The starting design is a 67-residue minibinder made of two helices joined by a loop. It lies against an anti-anti-sigma regulatory factor (an antagonist of an anti-sigma factor) from Nocardia.

Target sequence: MSMAATPRVRVSVTTPSDAVTLCAVAGEVDHFSADEFRAQLLTALRPGVPGLVIDLSRVAFFGVAGLHALFEARALAEDADIRVRVVTGPPCVTRLLDISRRLAHAPEPGFEVVHSLADALLETR

Starting design: EREEREERREEREEREEREERKFFAILFYYFQRFYRARRENGASEAVAREFLEVFYEDYRRFQRRLR

Backbone model:
Amino acid sequence: MSMAATPRVRVSVTTPSDAVTLCAVAGEVDHFSADEFRAQLLTALRPGVPGLVIDLSRVAFFGVAGLHALFEARALAEDADIRVRVVTGPPCVTRLLDISRRLAHAPEPGFEVVHSLADALLETR
Amino acid sequence: EREEREERREEREEREEREERKFFAILFYYFQRFYRARRENGASEAVAREFLEVFYEDYRRFQRRLR
Repeated sequence: MSMAATPRVRVSVTTPSDAVTLCAVAGEVDHFSADEFRAQLLTALRPGVPGLVIDLSRVAFFGVAGLHALFEARALAEDADIRVRVVTGPPCVTRLLDISRRLAHAPEPGFEVVHSLADALLETR
Repeated sequence: EREEREERREEREEREEREERKFFAILFYYFQRFYRARRENGASEAVAREFLEVFYEDYRRFQRRLR
């Protein structure tokens, strides 16, 4: 563990209510940390919990590998009837999510984006 | 000892090639999605420019961290 590559991402997975799992992410999500990020997203897809909030408001960097992990998690969430919302804020996140929305084929929706964690958790009620 | 140093160099080069292939496989996947969106939806030149900027930034970061 201590001899592994220096991890640059920290992920916290909690369940603030029966309706939602919260995946809070800090640090950097790049090519070298994306596998850890992806693994933690997959653990956040909990059977019987209909919502997942991925909070990216604290990330310092978020690249294409992170976006790829989000798409994978969303596909699995859709199979499980889990509603995914993403909390943004940092320009690197906002830019990539905007690009991903414009790459979506109609009628395919973009990611459901909220601009504060509070709003995301209130909407799950 | 010379053989051991050469083996370590070859292992490092193989790891770097593996990481590079992984990096470009993801970029190629999104390049194909962009190409399809442009053909089907008429995605604008501004989207294409932003897409390339993101890829170049990610690639430069990848190169710095690979070595």

Binder Tyr29, Tyr30, Phe34, Phe51 and Val54 cover a largely hydrophobic patch on the target's helices, including Val64, Phe71, Leu96, Ile99 and Leu103. At one end of the interface, both binder helices meet a target loop carrying Glu28, Asp30, His31 and Phe32. At the other, binder Arg36 reaches target His105.

All structures and binding effects described here come from computation, and none from measurement. Each mutant is made from the best design so far and replaces it only if predicted to bind better. Edited residues always belong to the binder.

## Mutant 1: Tyr30 to His

Tyr30, on the first helix, packs against target Val64, His68 and Phe71 and hydrogen-bonds to His68. Versus the starting design, the His mutant is predicted to bind equally well. His30 keeps the hydrogen bond and rests on target Val64, Leu67 and Phe71, so one polar ring seems to stand in for another.

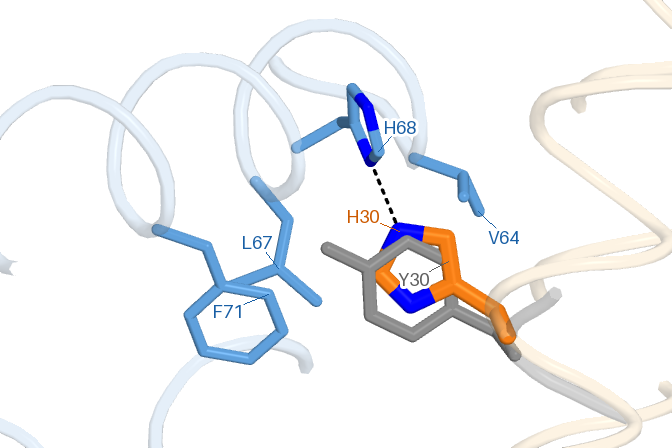
Tyr30 to His beside target Val64, Leu67, His68 and Phe71, with the old side chain gray, the new one orange and target residues blue. Each close-up shows one of several predicted models, with close polar atoms joined by dashes; some don't hold up in repeat predictions, and the text doesn't count them.

## Mutant 2: Lys22 to Glu

Lys22, on the first helix, leans on target His31. When binding is modelled for the Glu mutant, the result is parity with the best design so far. Glu22 only grazes His31. Since the position tolerates both a charge reversal and less packing, the lysine probably contributes little.

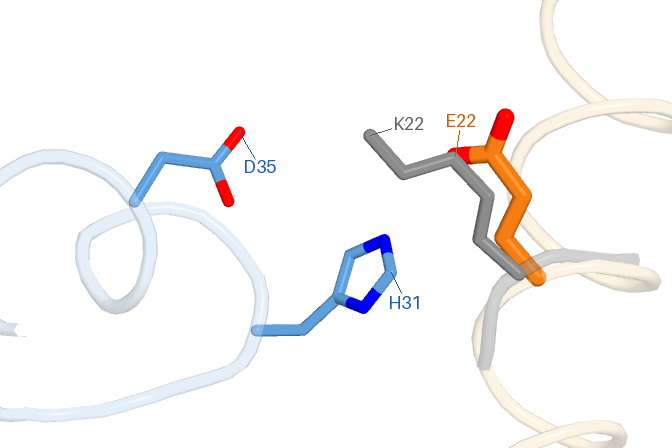
Lys22 to Glu, with target His31 and Asp35.

## Mutant 3: Arg36 to Asn

Arg36, late in the first helix, lies against target His105. Introducing Asn is expected to leave binding intact. The shorter side chain makes no lasting contact with the target, which suggests that this contact at the rim is dispensable.

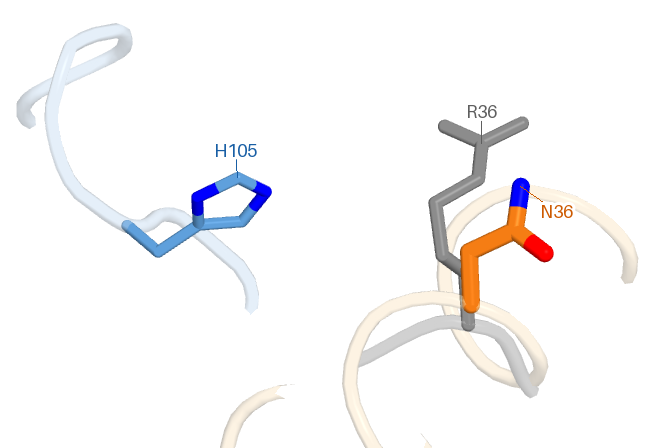
Arg36 to Asn, with target His105.

## Mutant 4: Tyr29 to Asn, Asp58 to Trp

Tyr29 packs on target His68. Asp58, on the second helix, sits against target Gly63 and Val64 and hydrogen-bonds to the Val64 backbone. Checked in silico, the pair looks like a severe downgrade. No reliable bound arrangement emerges. Trp may be too bulky so near the target's backbone, and Asn29 gives up an aromatic ring, but the two effects cannot be separated.

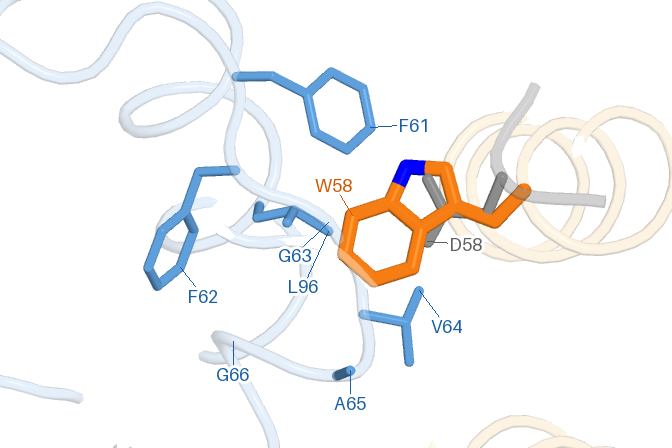
Asp58 to Trp, overlaid on the earlier design's pose, near target Gly63, Val64 and Ala65.

## Mutant 5: Phe51 to His, Val54 to Gly

On the second helix, Phe51 touches target Ile99, and Val54 touches target Arg95 and Leu96. The predicted effect of the two edits is strongly unfavorable for binding, and the mutant cannot be placed on the target with confidence. Both remove hydrophobic surface, and glycine also tends to destabilize helices. Either edit could be responsible.

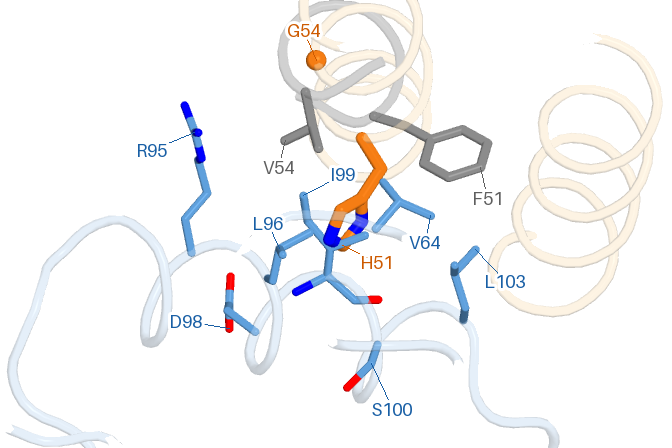
Phe51 to His and Val54 to Gly, overlaid on the earlier design's pose, near target Arg95, Leu96 and Ile99.

## Mutant 6: Asn41 to Arg, Glu57 to Gln

Asn41, in the binder's loop, brushes target Ala104, His105 and Ala106, while Glu57 forms a salt bridge with target Arg95. Versus the best design so far, this mutant is predicted to bind about as well. Arg41 hydrogen-bonds to target His105 and the backbone of Arg102, Leu103 and Ala104, but Gln57 loses the salt bridge. Gain and loss may cancel, or both may be small.

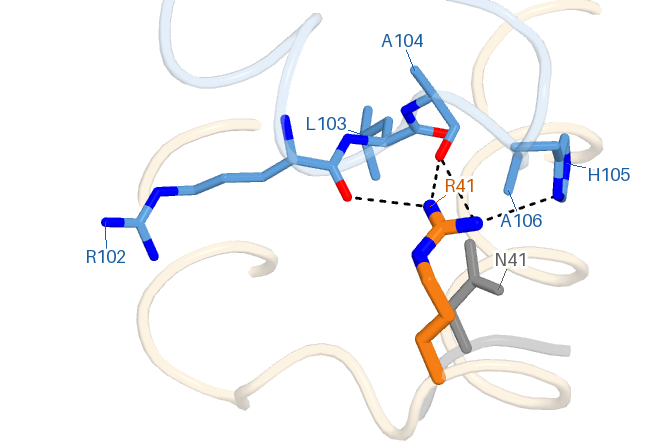
Asn41 to Arg, with the target stretch from Arg102 to Ala106.

## Mutant 7: Glu50 to Gly

Glu50, on the second helix, packs on target Ile99 and pairs with target Arg102, but also lies near the like-charged target Asp98. Modelled binding for the Gly mutant comes out level with the best design so far. Gly50 hardly reaches Ile99, and the salt bridge from binder Arg33 to target Glu108 also disappears. Relief of the repulsion may offset these losses.

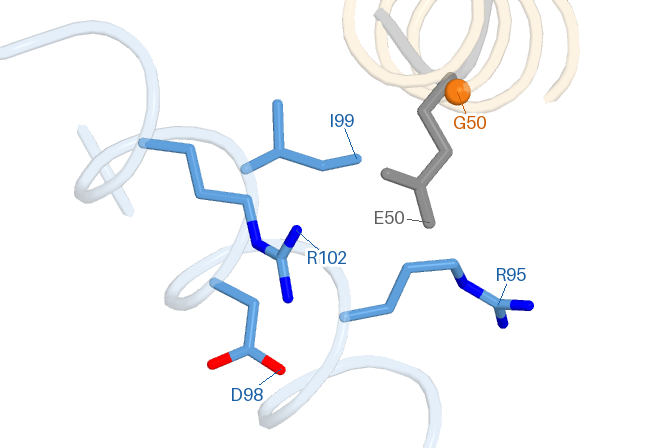
Glu50 to Gly, with target Asp98, Ile99 and Arg102.

## Mutant 8: Phe23 to Ala

Phe23, on the first helix, packs against target His31. Introducing Ala is predicted to lower binding sharply, and no dependable pose remains. The contact alone hardly explains so large an effect. The ring may also brace the binder's helices against each other.

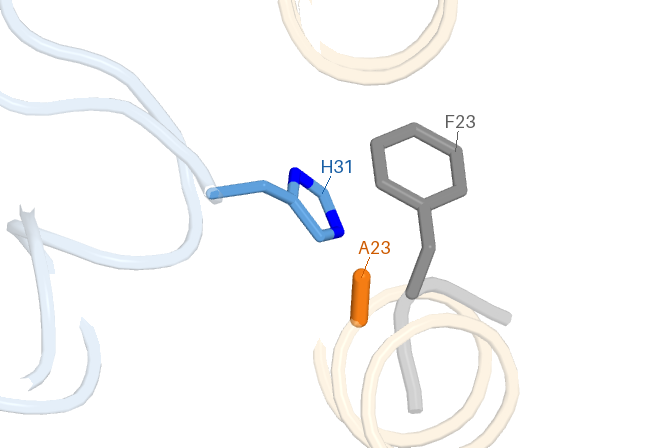
Phe23 to Ala, with target His31.

## Mutant 9: Glu40 to Gln

Glu40, in the loop, just skims target His105. In silico, the change to Gln looks like a wash. Gln40 gains a hydrogen bond to His105, but an exposed bond competes with water and probably earns little.

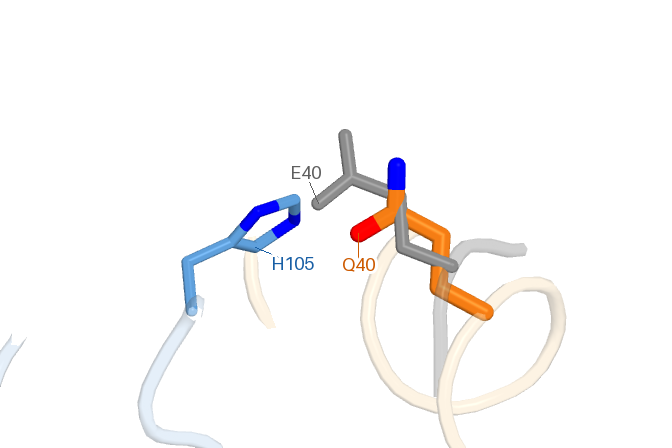
Glu40 to Gln, with target His105.

## Mutant 10: Asp58 to Tyr, Arg61 to Leu

Asp58 hydrogen-bonds to the backbone of target Val64. Binder Arg61, a turn farther along, forms salt bridges with target Glu28 and Asp30 and packs on target Phe61. The computed effect on binding is highly unfavorable, with no trustworthy placement on the target. As in mutant 4, position 58 carries a large ring, which points to crowding, although the loss of Arg61's charge could also contribute.

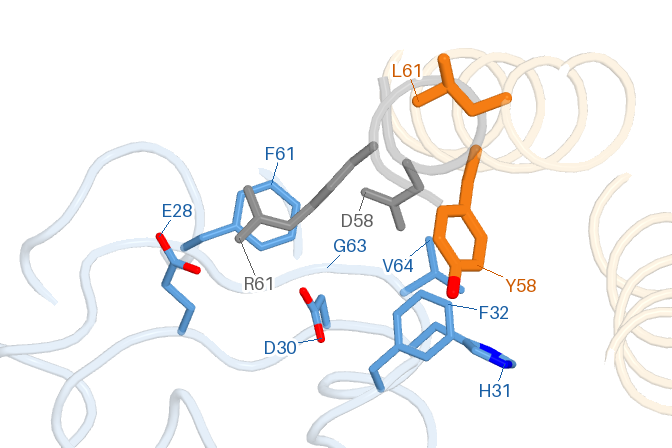
Asp58 to Tyr and Arg61 to Leu, overlaid on the earlier design's pose, near target Glu28, Asp30, Phe61 and Val64.

## Mutant 11: Ala37 to Glu, Val54 to Gln

Ala37, on the first helix, has only slight contact with target Leu103 and His105, and Val54 rests on target Arg95 and Leu96. Versus the best design so far, the mutant is predicted to bind equally well. Glu37 hydrogen-bonds to His105, and Gln54 still packs on Leu96. Unlike glycine, glutamine keeps carbon atoms for packing and suits a helix, though Glu37 could be masking a cost.

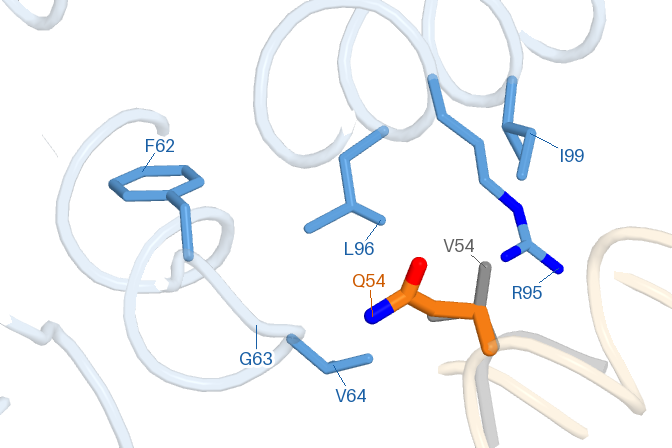
Val54 to Gln, with target Arg95, Leu96 and Ile99.

## Mutant 12: Glu57 to Asp

Glu57 pairs with target Arg95. For the Asp mutant, the binding calculation gives parity with the best design so far. The shorter acid scarcely reaches Arg95, and binder Glu50 loses its bridge to target Arg102. Together with mutant 6, this suggests that these salt bridges add little.

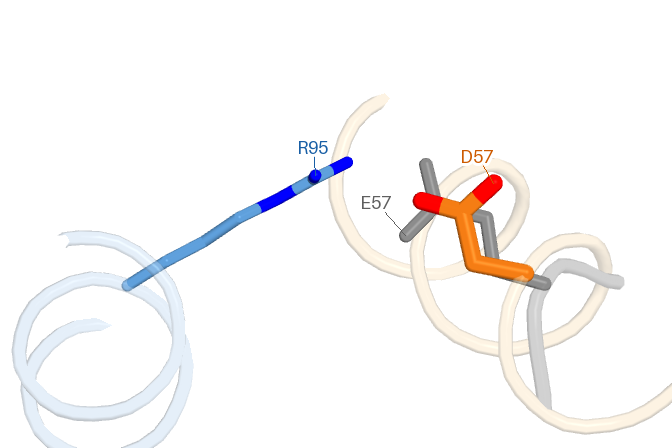
Glu57 to Asp, with target Arg95.

## Mutant 13: Tyr30 to Phe

Tyr30 sits among target Val64, His68 and Phe71, hydrogen-bonded to His68. Introducing Phe is predicted to raise binding, and this mutant becomes the best design so far. Phe30 gives up the hydrogen bond and packs on target Leu67, His68 and Phe71. Binder Tyr29 and Arg33 now reach target Phe71, and binder Ile26 meets target Ala65. This greasy surface likely prefers a nonpolar ring to Tyr or His, whose polar groups are costly to take out of water.

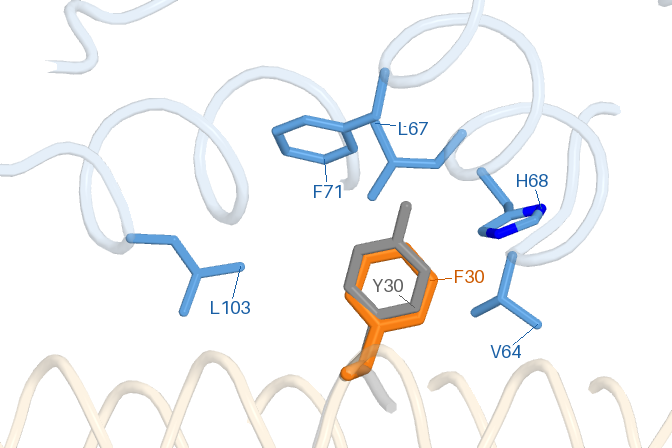
Tyr30 to Phe, with target Val64, Leu67, His68 and Phe71.

## Mutant 14: Phe34 to Met

In the design now carrying Phe30, Phe34 packs on target Leu103. Checked computationally, Met looks like neither an upgrade nor a downgrade. Met34 makes only glancing contact with Leu103, while binder Asn41 settles against target His105. A flexible hydrophobic side chain seems adequate here.

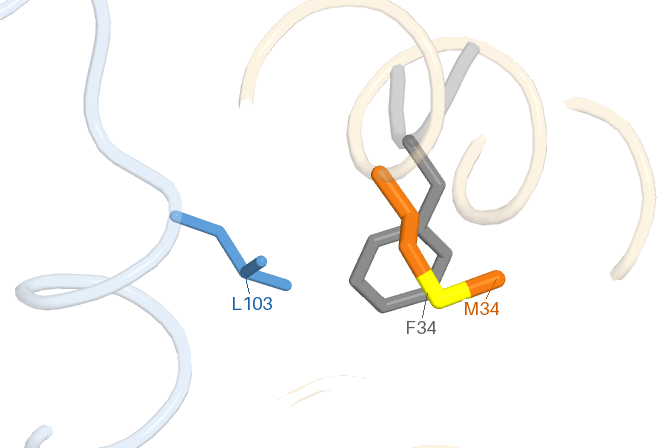
Phe34 to Met, with target Leu103.

## Mutant 15: Arg15 to Trp

Arg15, on the first helix, has no persistent contact with the target. The predicted effect of Trp is neutral for binding. Trp15 does reach target Phe32, but a ring at the edge of the interface may stay too exposed to help.

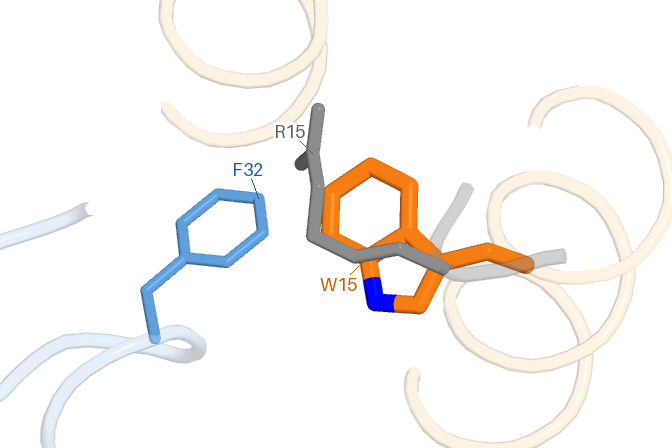
Arg15 to Trp, with target Phe32.

## Mutant 16: Glu19 to Gln, Leu66 to Ile

Glu19 hydrogen-bonds to target His31, and both it and Leu66, near the binder's C-terminus, touch target Phe32. Versus the best design so far, predicted binding is about the same. Gln19 largely lets go of His31, as does binder Phe62, while Ile66 stays on Phe32. The hydrogen bonding appears optional, and Ile preserves the hydrophobic contact.

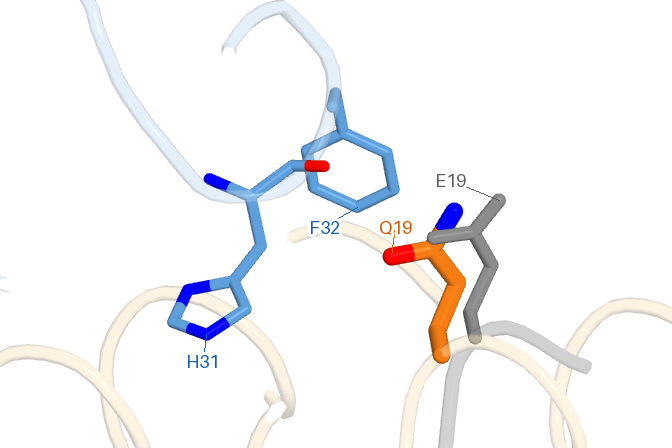
Glu19 to Gln, with target His31 and Phe32.

## Mutant 17: Arg61 to His

Arg61 bridges to target Glu28 and Asp30 and packs on target Phe61, though it lies close to the positive target Arg8. Modelling the His mutant gives a tie with the best design so far. His61 hydrogen-bonds to Asp30 and still packs on Phe61. Keeping a polar bond while avoiding the repulsion may make up for the lost salt bridges.

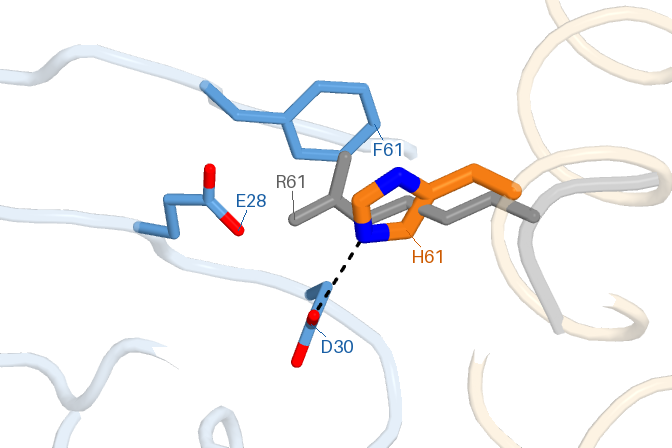
Arg61 to His, with target Glu28, Asp30 and Phe61.

## Mutant 18: Arg61 to Leu, Leu66 to Glu

Arg61 engages target Glu28, Asp30 and Phe61, and Leu66 lies on target Phe32. Introducing both edits is expected to lower binding. Leu61 keeps only the Phe61 contact, and Glu66 remains against Phe32. Leaving the target's acids without this polar partner could be the cost, as could putting a charge on an aromatic surface. The pose survives with Leu61, which adds to the suspicion that Tyr58 harmed mutant 10.

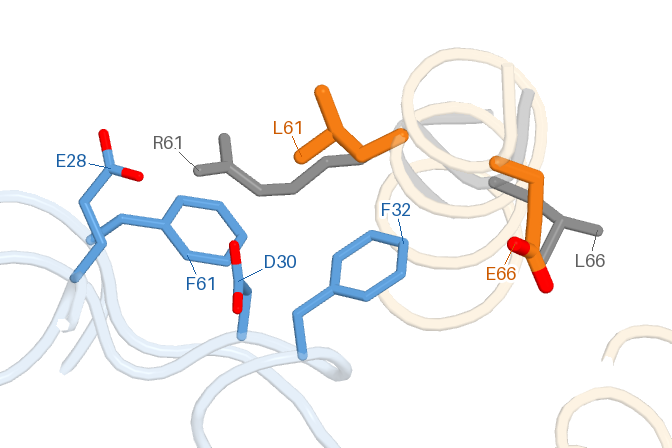
Arg61 to Leu and Leu66 to Glu, with target Glu28, Asp30, Phe32 and Phe61.

## Mutant 19: Tyr29 to Trp, Asp58 to Asn

Tyr29 packs on target His68 and Phe71, and Asp58 sits on target Gly63 and Val64, bonded to the Val64 backbone. In silico, the pair looks like an upgrade, and both edits are kept. Trp29 spreads across target Val64, Leu67, His68 and Phe71, while binder Phe30 shifts from His68 and Phe71 to target Leu96 and Ile99. Asn58 keeps the backbone bond without a charge. Fuller hydrophobic coverage and easier burial are both plausible reasons, and neither edit is tested alone.

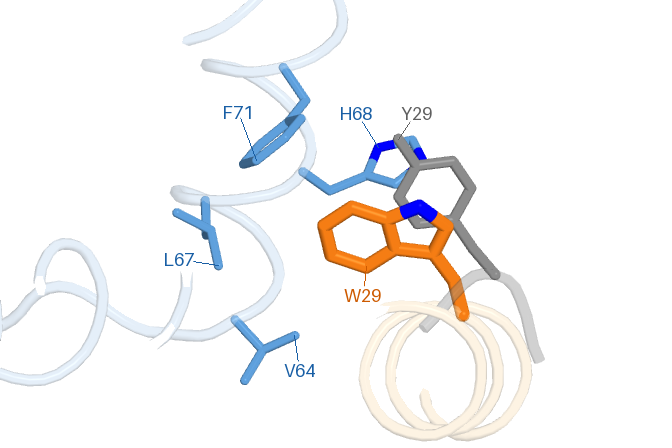
Tyr29 to Trp, with target Val64, Leu67, His68 and Phe71.

## The final design

The best design overall combines Tyr29 to Trp, Tyr30 to Phe and Asp58 to Asn. It is predicted to bind far better than the starting design, with a confidently modelled interface.

Final sequence: EREEREERREEREEREEREERKFFAILFWFFQRFYRARRENGASEAVAREFLEVFYENYRRFQRRLR

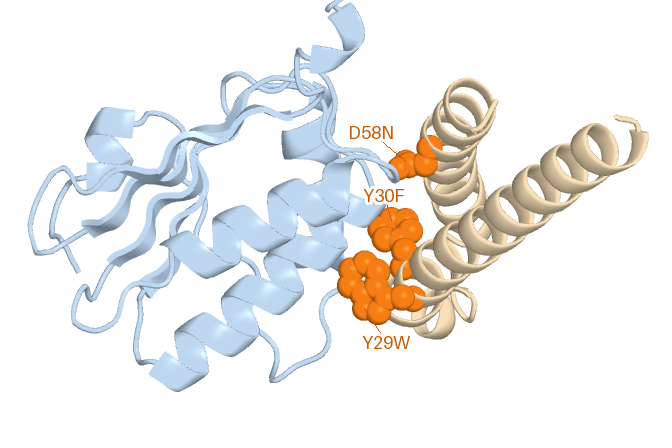
The whole final complex, with the target pale blue, the binder pale orange and side chains that differ from the start as orange spheres.

## What this target wants

The predictions favor broad hydrophobic coverage of target Val64, Leu67, Phe71, Leu96, Ile99 and Leu103. On the binder, that means a large aromatic at position 29, a nonpolar ring at 30 and a hydrophobic side chain at 34. They also favor keeping Phe23 against target His31, and a compact polar residue at 58 that can hydrogen-bond to the target's Val64 backbone. Near the target's acidic loop, Arg or His suits binder position 61, and Leu or Ile suits 66.

Added polar contacts to target His105 bring no predicted gain, and the salt bridges from binder positions 50 and 57 look expendable. The clearest edit to avoid is cutting Phe23 down to Ala. Large rings at 58, His51 with Gly54, and Leu61 with Glu66 are also disfavored, although that evidence comes only from paired edits.